Mutations in a nanobody designed against glutaredoxin

The target was glutaredoxin from Pseudomonadota: MAKITIYTTMFCPYCIRAKKLLKSKGQEFEEIDIGEHPRERAVMMEKAGGARTVPQIFIGDRHVGGCDDLYALERAGKLDPLLA

The starting nanobody, numbered sequentially along its chain, was: QVQLQESGGGLVQAGGSLRLSCAASGSISSIEKMDWDRQAPGKQRELVATISRGGITKYADSVKGRFTISRDNAKNTVYLQMNSLKPEDTAVYYCNAWLLEPGHLMDPYWGQGTQVTVSS

In silico complex, binder last:
């Protein structure tokens, strides 16, 4: 099963929403809070092609994007295959 | 765009107190939360305290009980009251603002930092 990483910060509604979808799929994930760990912001930006926003979601080596991108995969029926 | 102006840093003896201020101006309606970070020489930047738009706070363990973050919404200013200061609190303190935009949160705006030096 692919390893899931989500970059977040506290008080982020879209981060909560993205995590809810992953949890509804029974997925465990590593959460990296870039507010609490400011050094991790640069790591996130490099992996996300320069994006500075949260959430940023990775499934294995694939950069999914943010909350809207994750939900778009779900709506298209493409998220479950990535999680298998 | 948002501008942040930090003030209140300085030299203080151990056991003393300082109050940092971060005044926000410009397009401030999108600010969802504001943070105080600090960076000591040779150390990684670390979160000190955060406060949400609704006034919910969180603190690093190293400052709990000694530091208080607060917000004056009328002045669009966030404060960090630092009591019982220790030499380990010596650092440059940074204020930053996190903006809520459709689909995401981001912090494109930071203060220039204010030096806090705590002598023994």
């Amino acid at each position: 099963m692919a390893k899931i990483t989500i970059y977040t910060t506290m008080f982020c509604p879209y981060c909560i929403r993205a995590k809810k979808l992953l949890k509804s799929k029974g997925q465990e994930f590593e959460e990296i809070d870039i507010g609490e760990h400011p050094r991790e912001r640069a790591v996130m930006m490099e992996k996300a092609g320069g994006a500075r926003t949260v959430p940023q979601i990775f499934i294995g080596d694939r950069h999914v994007g943010g909350c809207d991108d994750l939900y778009a995969l779900e709506r298209a029926g493409k998220l479950d295959p990535l999680l298998a | 765009q948002v501008q942040l102006q930090e003030s209140g840093g300085g030299l203080v003896q151990a056991g003393g107190s300082l109050r940092l201020s971060c005044a926000a101006s410009g397009s401030i309606s999108s600010i969802e939360k504001m943070d105080w970070d600090r960076q000591a020489p040779g150390k990684q930047r670390e979160l000190v305290a955060t406060i949400s738009r609704g006034g919910i706070t969180k603190y690093a363990d190293s400052v709990k009980g000694r530091f208080t973050i607060s917000r004056d919404n009328a002045k669009n200013t966030v404060y960090l009251q630092m009591n019982s200061l220790k030499p380990e609190d010596t650092a440059v303190y940074y204020c930053n603002a996190w903006l809520l935009e459709p689909g995401h949160l981001m912090d494109p705006y930071w203060g220039q930092g204010t030096q806090v030096t705590v002598s023994s």

All structures were computed rather than measured, so every effect on binding is a prediction.

The first mutant, p.Trp98Asn, was flagged for a large drop in predicted affinity relative to the starting design. Trp98, in the binder's CDR3 loop, had rested against target Thr9, Ile34 and Arg41, whereas the mutant could not be placed reliably on the target. A small polar amide probably could not replace the broad packing surface of the indole.

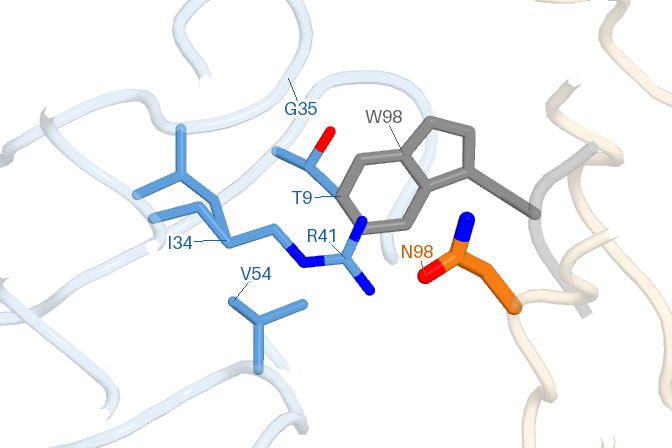
Close-up of p.Trp98Asn with target Thr9, Ile34 and Arg41, showing the old side chain in gray, the new one in orange and target residues in blue. The close-ups each come from a single predicted structure, whose polar contacts are dashed; the text follows the consensus of the predictions, so the two can differ.

Applied to the current lead, still the starting design, p.Lys58Asp strongly disfavored predicted binding. Lys58 in CDR2 had lain against target Met10 and formed a salt bridge with target Glu36. No dependable binding mode emerged with aspartate, plausibly because the shorter side chain gave up that packing and brought a negative charge toward the glutamate.

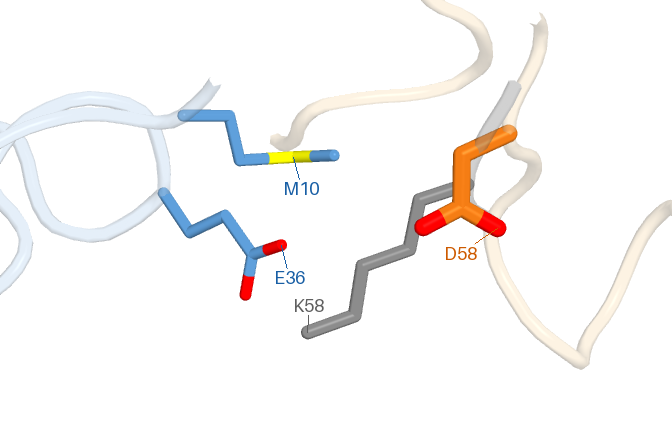
The p.Lys58Asp mutation with target Met10 and Glu36.

Versus the current lead, p.Trp98Tyr was predicted to bind far worse. The CDR3 tryptophan's contacts with target Thr9, Ile34 and Arg41 again gave way to an uncertain placement. Aromatic character alone seemed insufficient, suggesting that the site depended on the size and shape of the fused rings.

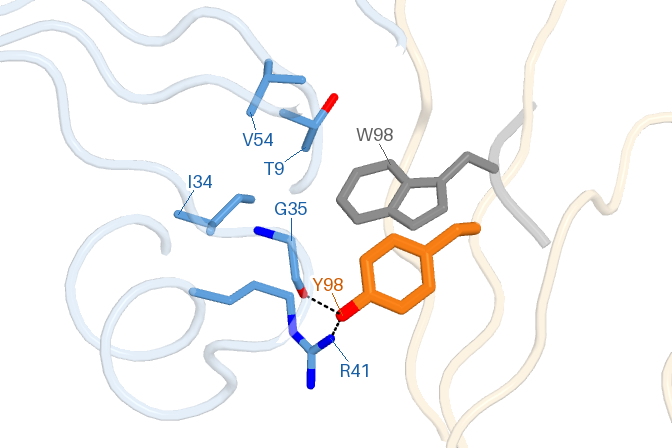
The p.Trp98Tyr mutation with target Thr9, Ile34 and Arg41.

In the p.Gly103Tyr mutant, the modeled interaction with the target was greatly weakened. Gly103 in CDR3 had made a backbone hydrogen bond to target Tyr14, and the mutant had no well-defined position on the target. A bulky ring may have been hard to accommodate at this point in the loop.

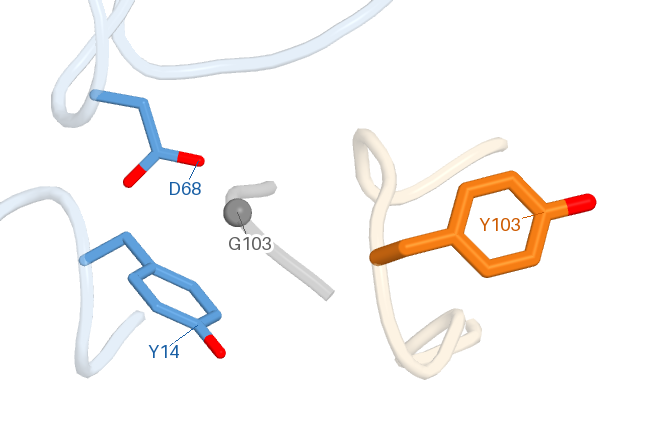
The p.Gly103Tyr mutant laid onto the earlier design's pose, with target Tyr14 and Asp68.

The mutation p.Lys33Arg registered essentially no change in predicted affinity and was not retained. Lys33 in CDR1 had hydrogen-bonded to target Thr9 and lain along Thr9, Met10 and Phe11. Arginine kept that bond and added one to the Met10 backbone, but its packing against Thr9 disappeared, as did the contact of binder Leu47 with target Glu36. Gains and losses may have canceled.

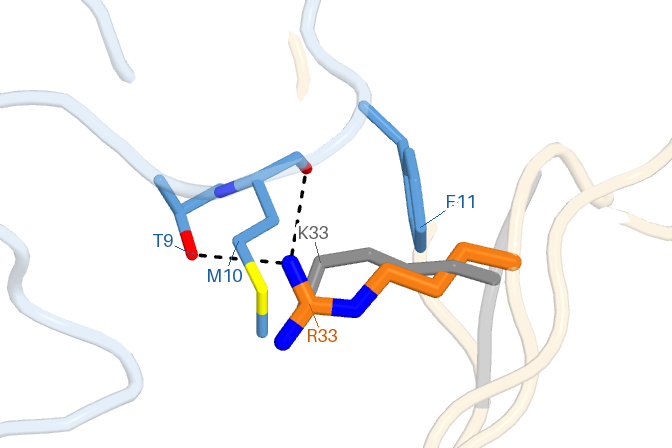
The p.Lys33Arg mutation with target Thr9, Met10 and Phe11.

Applied to the current lead, p.Leu105Gln favored predicted binding and was carried forward. Leu105 in CDR3 had contacted target Cys12 and shared a backbone hydrogen bond with target Val54. Glutamine instead lay against target Thr53 and hydrogen-bonded to it. Binder His104 moved from Thr53 to target Tyr14 and Asp68, forming a hydrogen bond with the latter. The bond from binder Gly103 to Tyr14 was lost, along with the salt bridge from binder Asp107 to target Arg41. The amide appeared to support a different arrangement of the loop, whose polar contacts outweighed these losses.

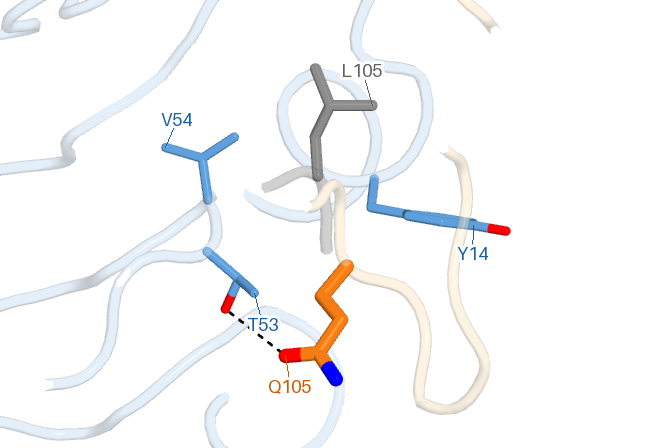
The p.Leu105Gln mutation, with the old binder laid onto the new pose, beside target Tyr14, Thr53 and Val54.

Versus this new lead, the double mutant carrying p.Trp98Asp and p.Tyr109Trp was predicted to bind worse. In CDR3, Trp98 had covered target Thr9, Ile34 and Val54, whereas aspartate found no lasting partner. Tryptophan at 109 replaced a hydrogen bond to target Arg52 with packing. The binder shifted, its Trp110 meeting target Ile34 and its Lys33 losing Thr9 and Met10. Harm from removing Trp98 would fit the earlier mutants, but the two effects were not separated here.

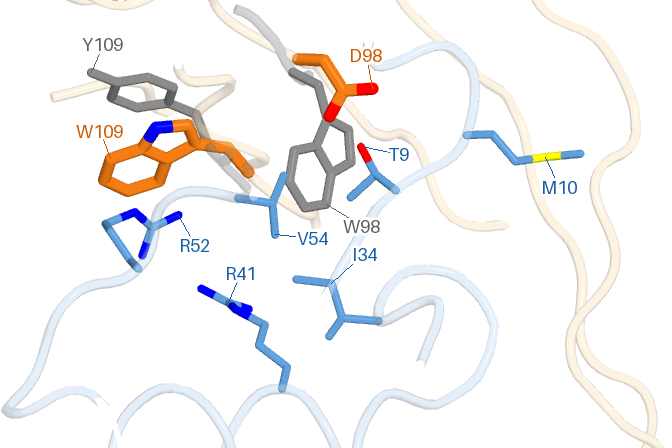
The p.Trp98Asp and p.Tyr109Trp mutations with target Thr9, Ile34, Arg52 and Val54.

In the p.Gly103Asn mutant, the computed interaction was greatly strengthened, and this design became the current lead. Both glycine and asparagine at this CDR3 position only grazed target Asp68, so the contacts did not explain the gain. An effect on loop conformation was possible but was not demonstrated.

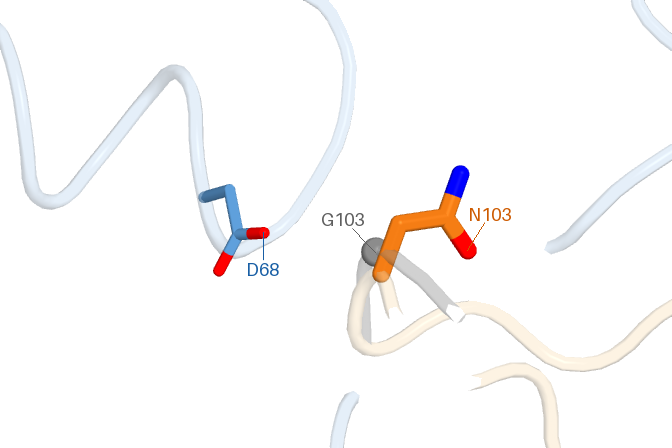
The p.Gly103Asn mutation with target Asp68.

The mutation p.Glu32Phe was flagged for lower predicted affinity. Glu32 in CDR1 had scarcely reached target Phe11, whereas phenylalanine settled against both Phe11 and Pro13, and binder Thr50 also gained contact with Phe11. The added packing left the decline unexplained and showed that a fuller set of contacts need not mean a better design.

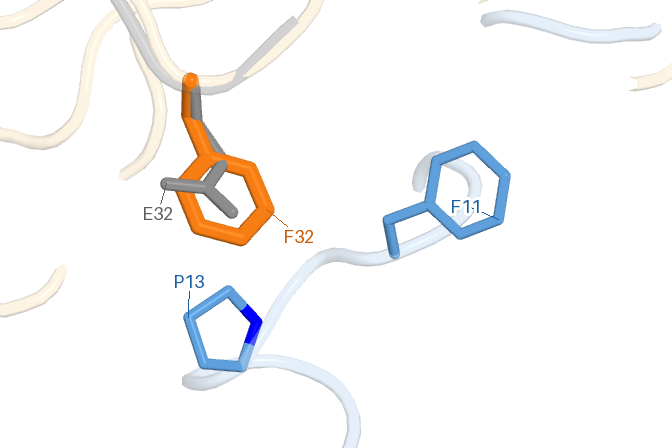
The p.Glu32Phe mutation with target Phe11 and Pro13.

Applied to the current lead, p.Tyr109Asp strongly disfavored modeled binding. Tyr109 in CDR3 had only brushed target Arg52 in this lead, and aspartate formed a salt bridge with it. That pairing may have been too weak to repay the cost of stripping water from the charges, or the aromatic ring may have helped support the loop.

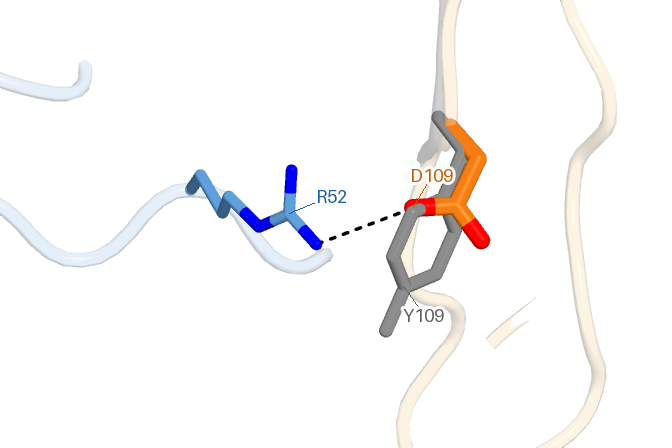
The p.Tyr109Asp mutation with target Arg52.

Versus the current lead, p.Thr50Asn was expected to bind worse. Thr50 in CDR2 had sat against target Met10, while asparagine made only glancing contact with Met10 and Phe11. The branched, methyl-bearing threonine probably suited this nonpolar patch better than an amide did.

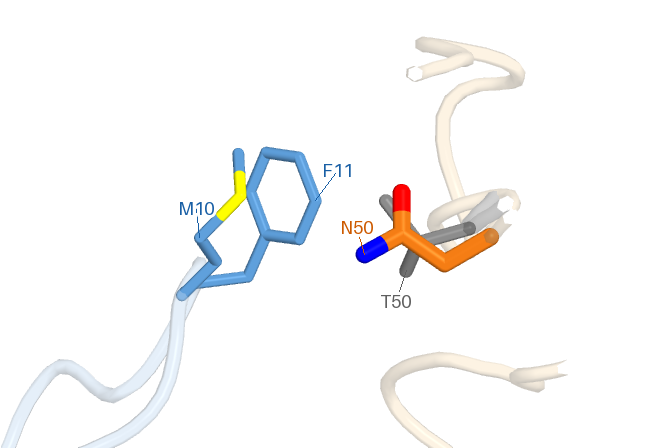
The p.Thr50Asn mutation with target Met10 and Phe11.

In the p.Lys33Arg mutant, now built on the lead containing Gln105 and Asn103, the predicted interaction was weakened. Arginine preserved the CDR1 lysine's hydrogen bond to target Thr9 and its packing along Thr9, Met10 and Phe11, and again bonded to the Met10 backbone. However, binder Trp98 lost contact with target Val54. In both backgrounds, the larger side chain seemed to gain its extra bond at the expense of packing elsewhere.

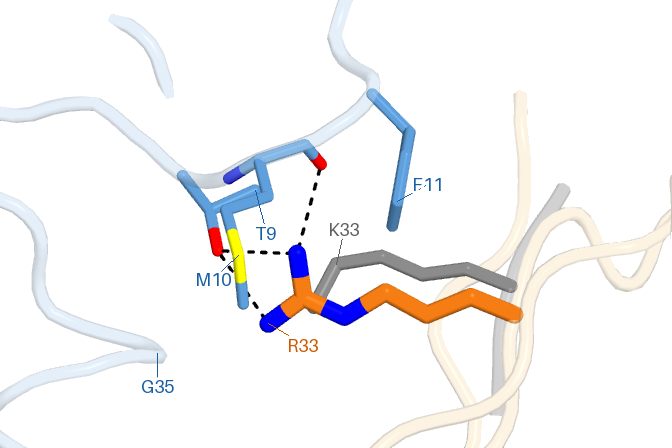
The p.Lys33Arg mutation with target Thr9, Met10, Phe11 and Gly35.

The mutation p.Asp35Phe registered a steep fall in computed affinity. Binder Asp35, in CDR1, had made marginal contact with target Gly35. Phenylalanine instead met target Phe11 in a shifted complex, where binder Asp37, Leu47 and Trp98 also gathered around that ring. Binder Lys33 lost its hydrogen bond to target Thr9 and its packing against Thr9 and Met10. The added bulk apparently displaced the binder from a more favorable position.

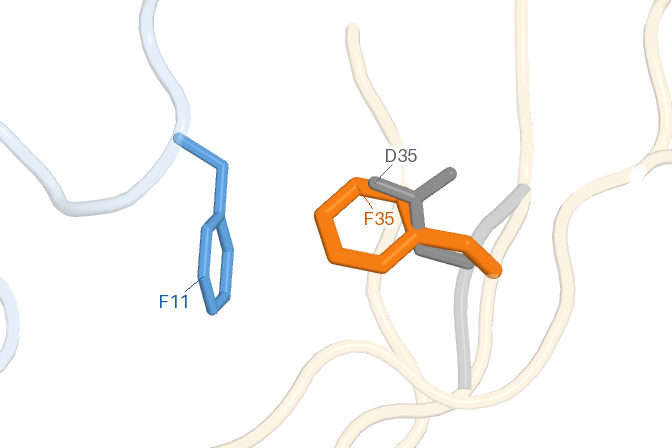
The p.Asp35Phe mutation, with the old binder laid onto the new pose, beside target Phe11.

Applied to the current lead, p.Met106Leu markedly disfavored predicted binding. Met106 in CDR3 had contacted target Thr9 and Cys12 while its backbone hydrogen-bonded to that of Val54. Leucine kept the bond and the Cys12 contact but lost Thr9. Elsewhere, binder Glu32 gained target Pro13, and binder Gln44 lost a hydrogen bond to target Arg39. Methionine's long, flexible chain probably fitted a space that branched leucine could not fill.

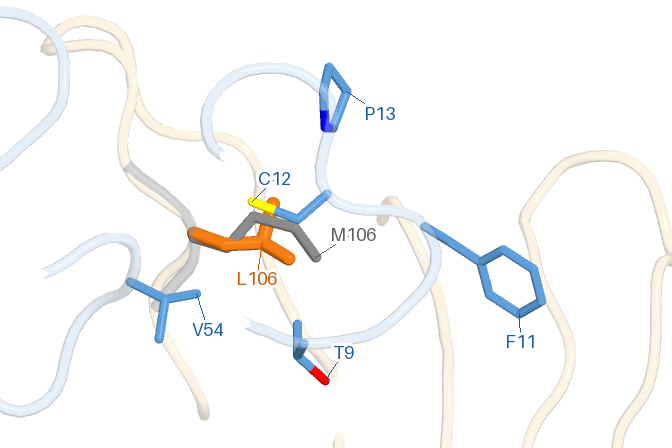
The p.Met106Leu mutation with target Thr9, Cys12 and Val54.

Versus the current lead, p.Leu100Tyr was predicted to bind much worse. Leu100 in CDR3 had nestled against target Pro13 and Tyr14. Tyrosine stayed against Tyr14 and added a hydrogen bond to it, but gave up Pro13. A compact aliphatic side chain seemed to suit these rings better than a longer, more polar one.

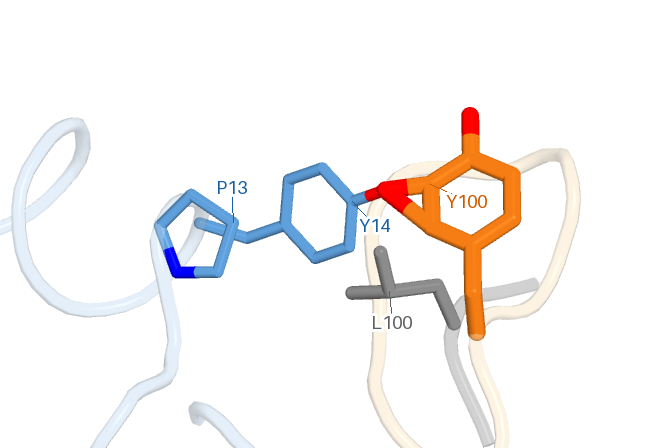
The p.Leu100Tyr mutation with target Pro13 and Tyr14.

In the p.Pro108Thr mutant, the modeled interaction was weakened. Pro108 in CDR3 had leaned on target Arg52, whereas threonine contacted target Arg41 and made a backbone hydrogen bond to Arg52. Proline restricts backbone motion, and losing that restraint may have cost more than the new contacts returned.

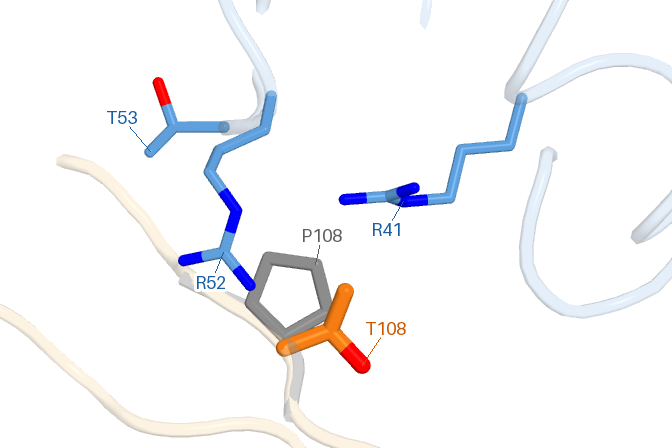
The p.Pro108Thr mutation with target Arg41, Arg52 and Thr53.

The pair p.Ile56Gln and p.Glu101Thr registered a rise in predicted affinity, and both mutations entered the current lead. In the binder's CDR2, glutamine lay against target Phe11 as isoleucine had. In CDR3, Glu101 had skimmed target Tyr14, and threonine had no persistent contact. Binder Glu32 and Thr50 gained packing against target Pro13 and Phe11, respectively. Binder Gln44 lost its hydrogen bond to target Arg39, but binder Arg45 no longer sat close to the like charge of target Arg41. Better packing and less repulsion may have contributed, although neither mutation could be credited alone.

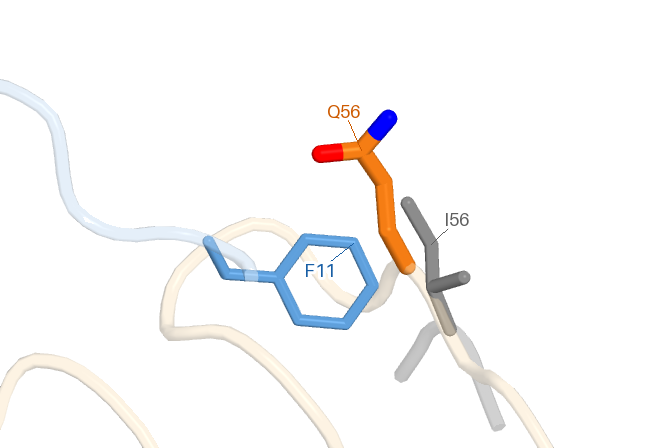
The p.Ile56Gln mutation with target Phe11.

Applied to the current lead, the reversion p.Asn103Gly was about neutral for predicted binding, and asparagine was kept. Either residue at this CDR3 position lay at the edge of contact with target Asp68. The large earlier advantage of asparagine was therefore not reproduced, which could reflect the changed background or uncertainty in the predictions.

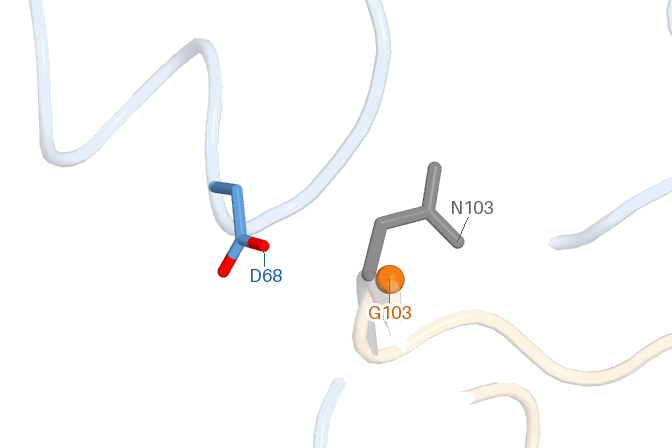
The p.Asn103Gly mutation with target Asp68.

The best design overall combined p.Ile56Gln, p.Glu101Thr, p.Gly103Asn and p.Leu105Gln. It was predicted to bind far better than the starting nanobody, and its interface was modeled with confidence.

Its sequence was: QVQLQESGGGLVQAGGSLRLSCAASGSISSIEKMDWDRQAPGKQRELVATISRGGQTKYADSVKGRFTISRDNAKNTVYLQMNSLKPEDTAVYYCNAWLLTPNHQMDPYWGQGTQVTVSS

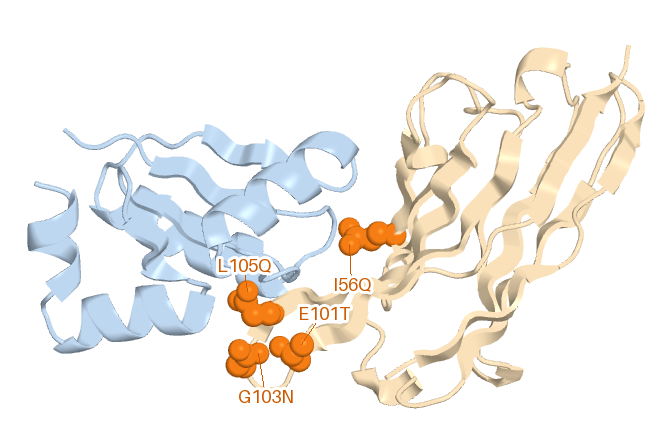
The whole final complex, with the target in pale blue, the binder in pale orange and side chains that differ from the start as orange spheres.

Taken together, the predictions favored a binder whose CDR3 supplied closely fitted nonpolar side chains: tryptophan at 98 against target Thr9, Ile34 and Val54, leucine at 100 against Tyr14, and methionine at 106 against Thr9 and Cys12. Beside these they favored glutamine at 105, which in the best design hydrogen-bonded to target Thr53 and the backbones of Pro55 and Cys67, while binder His104 bonded to target Asp68. Proline at 108 and tyrosine at 109 were preferred next to target Arg52, which also formed a salt bridge with binder Asp107. Position 103 accepted asparagine or glycine, with the advantage of asparagine uncertain.

Around target Thr9, Met10 and Phe11, the predictions favored keeping binder Lys33, Thr50 and Lys58, although Lys58 no longer formed its original salt bridge in the best design. Binder Gln56 and Thr101 were supported only as a pair. The predictions argued against replacing Trp98, branching at 106, acidic residues at 58 or 109, and new aromatic rings at 32, 35, 100 or 103. They generally did not reward an extra hydrogen bond or salt bridge when it came at the expense of a side chain that already fitted.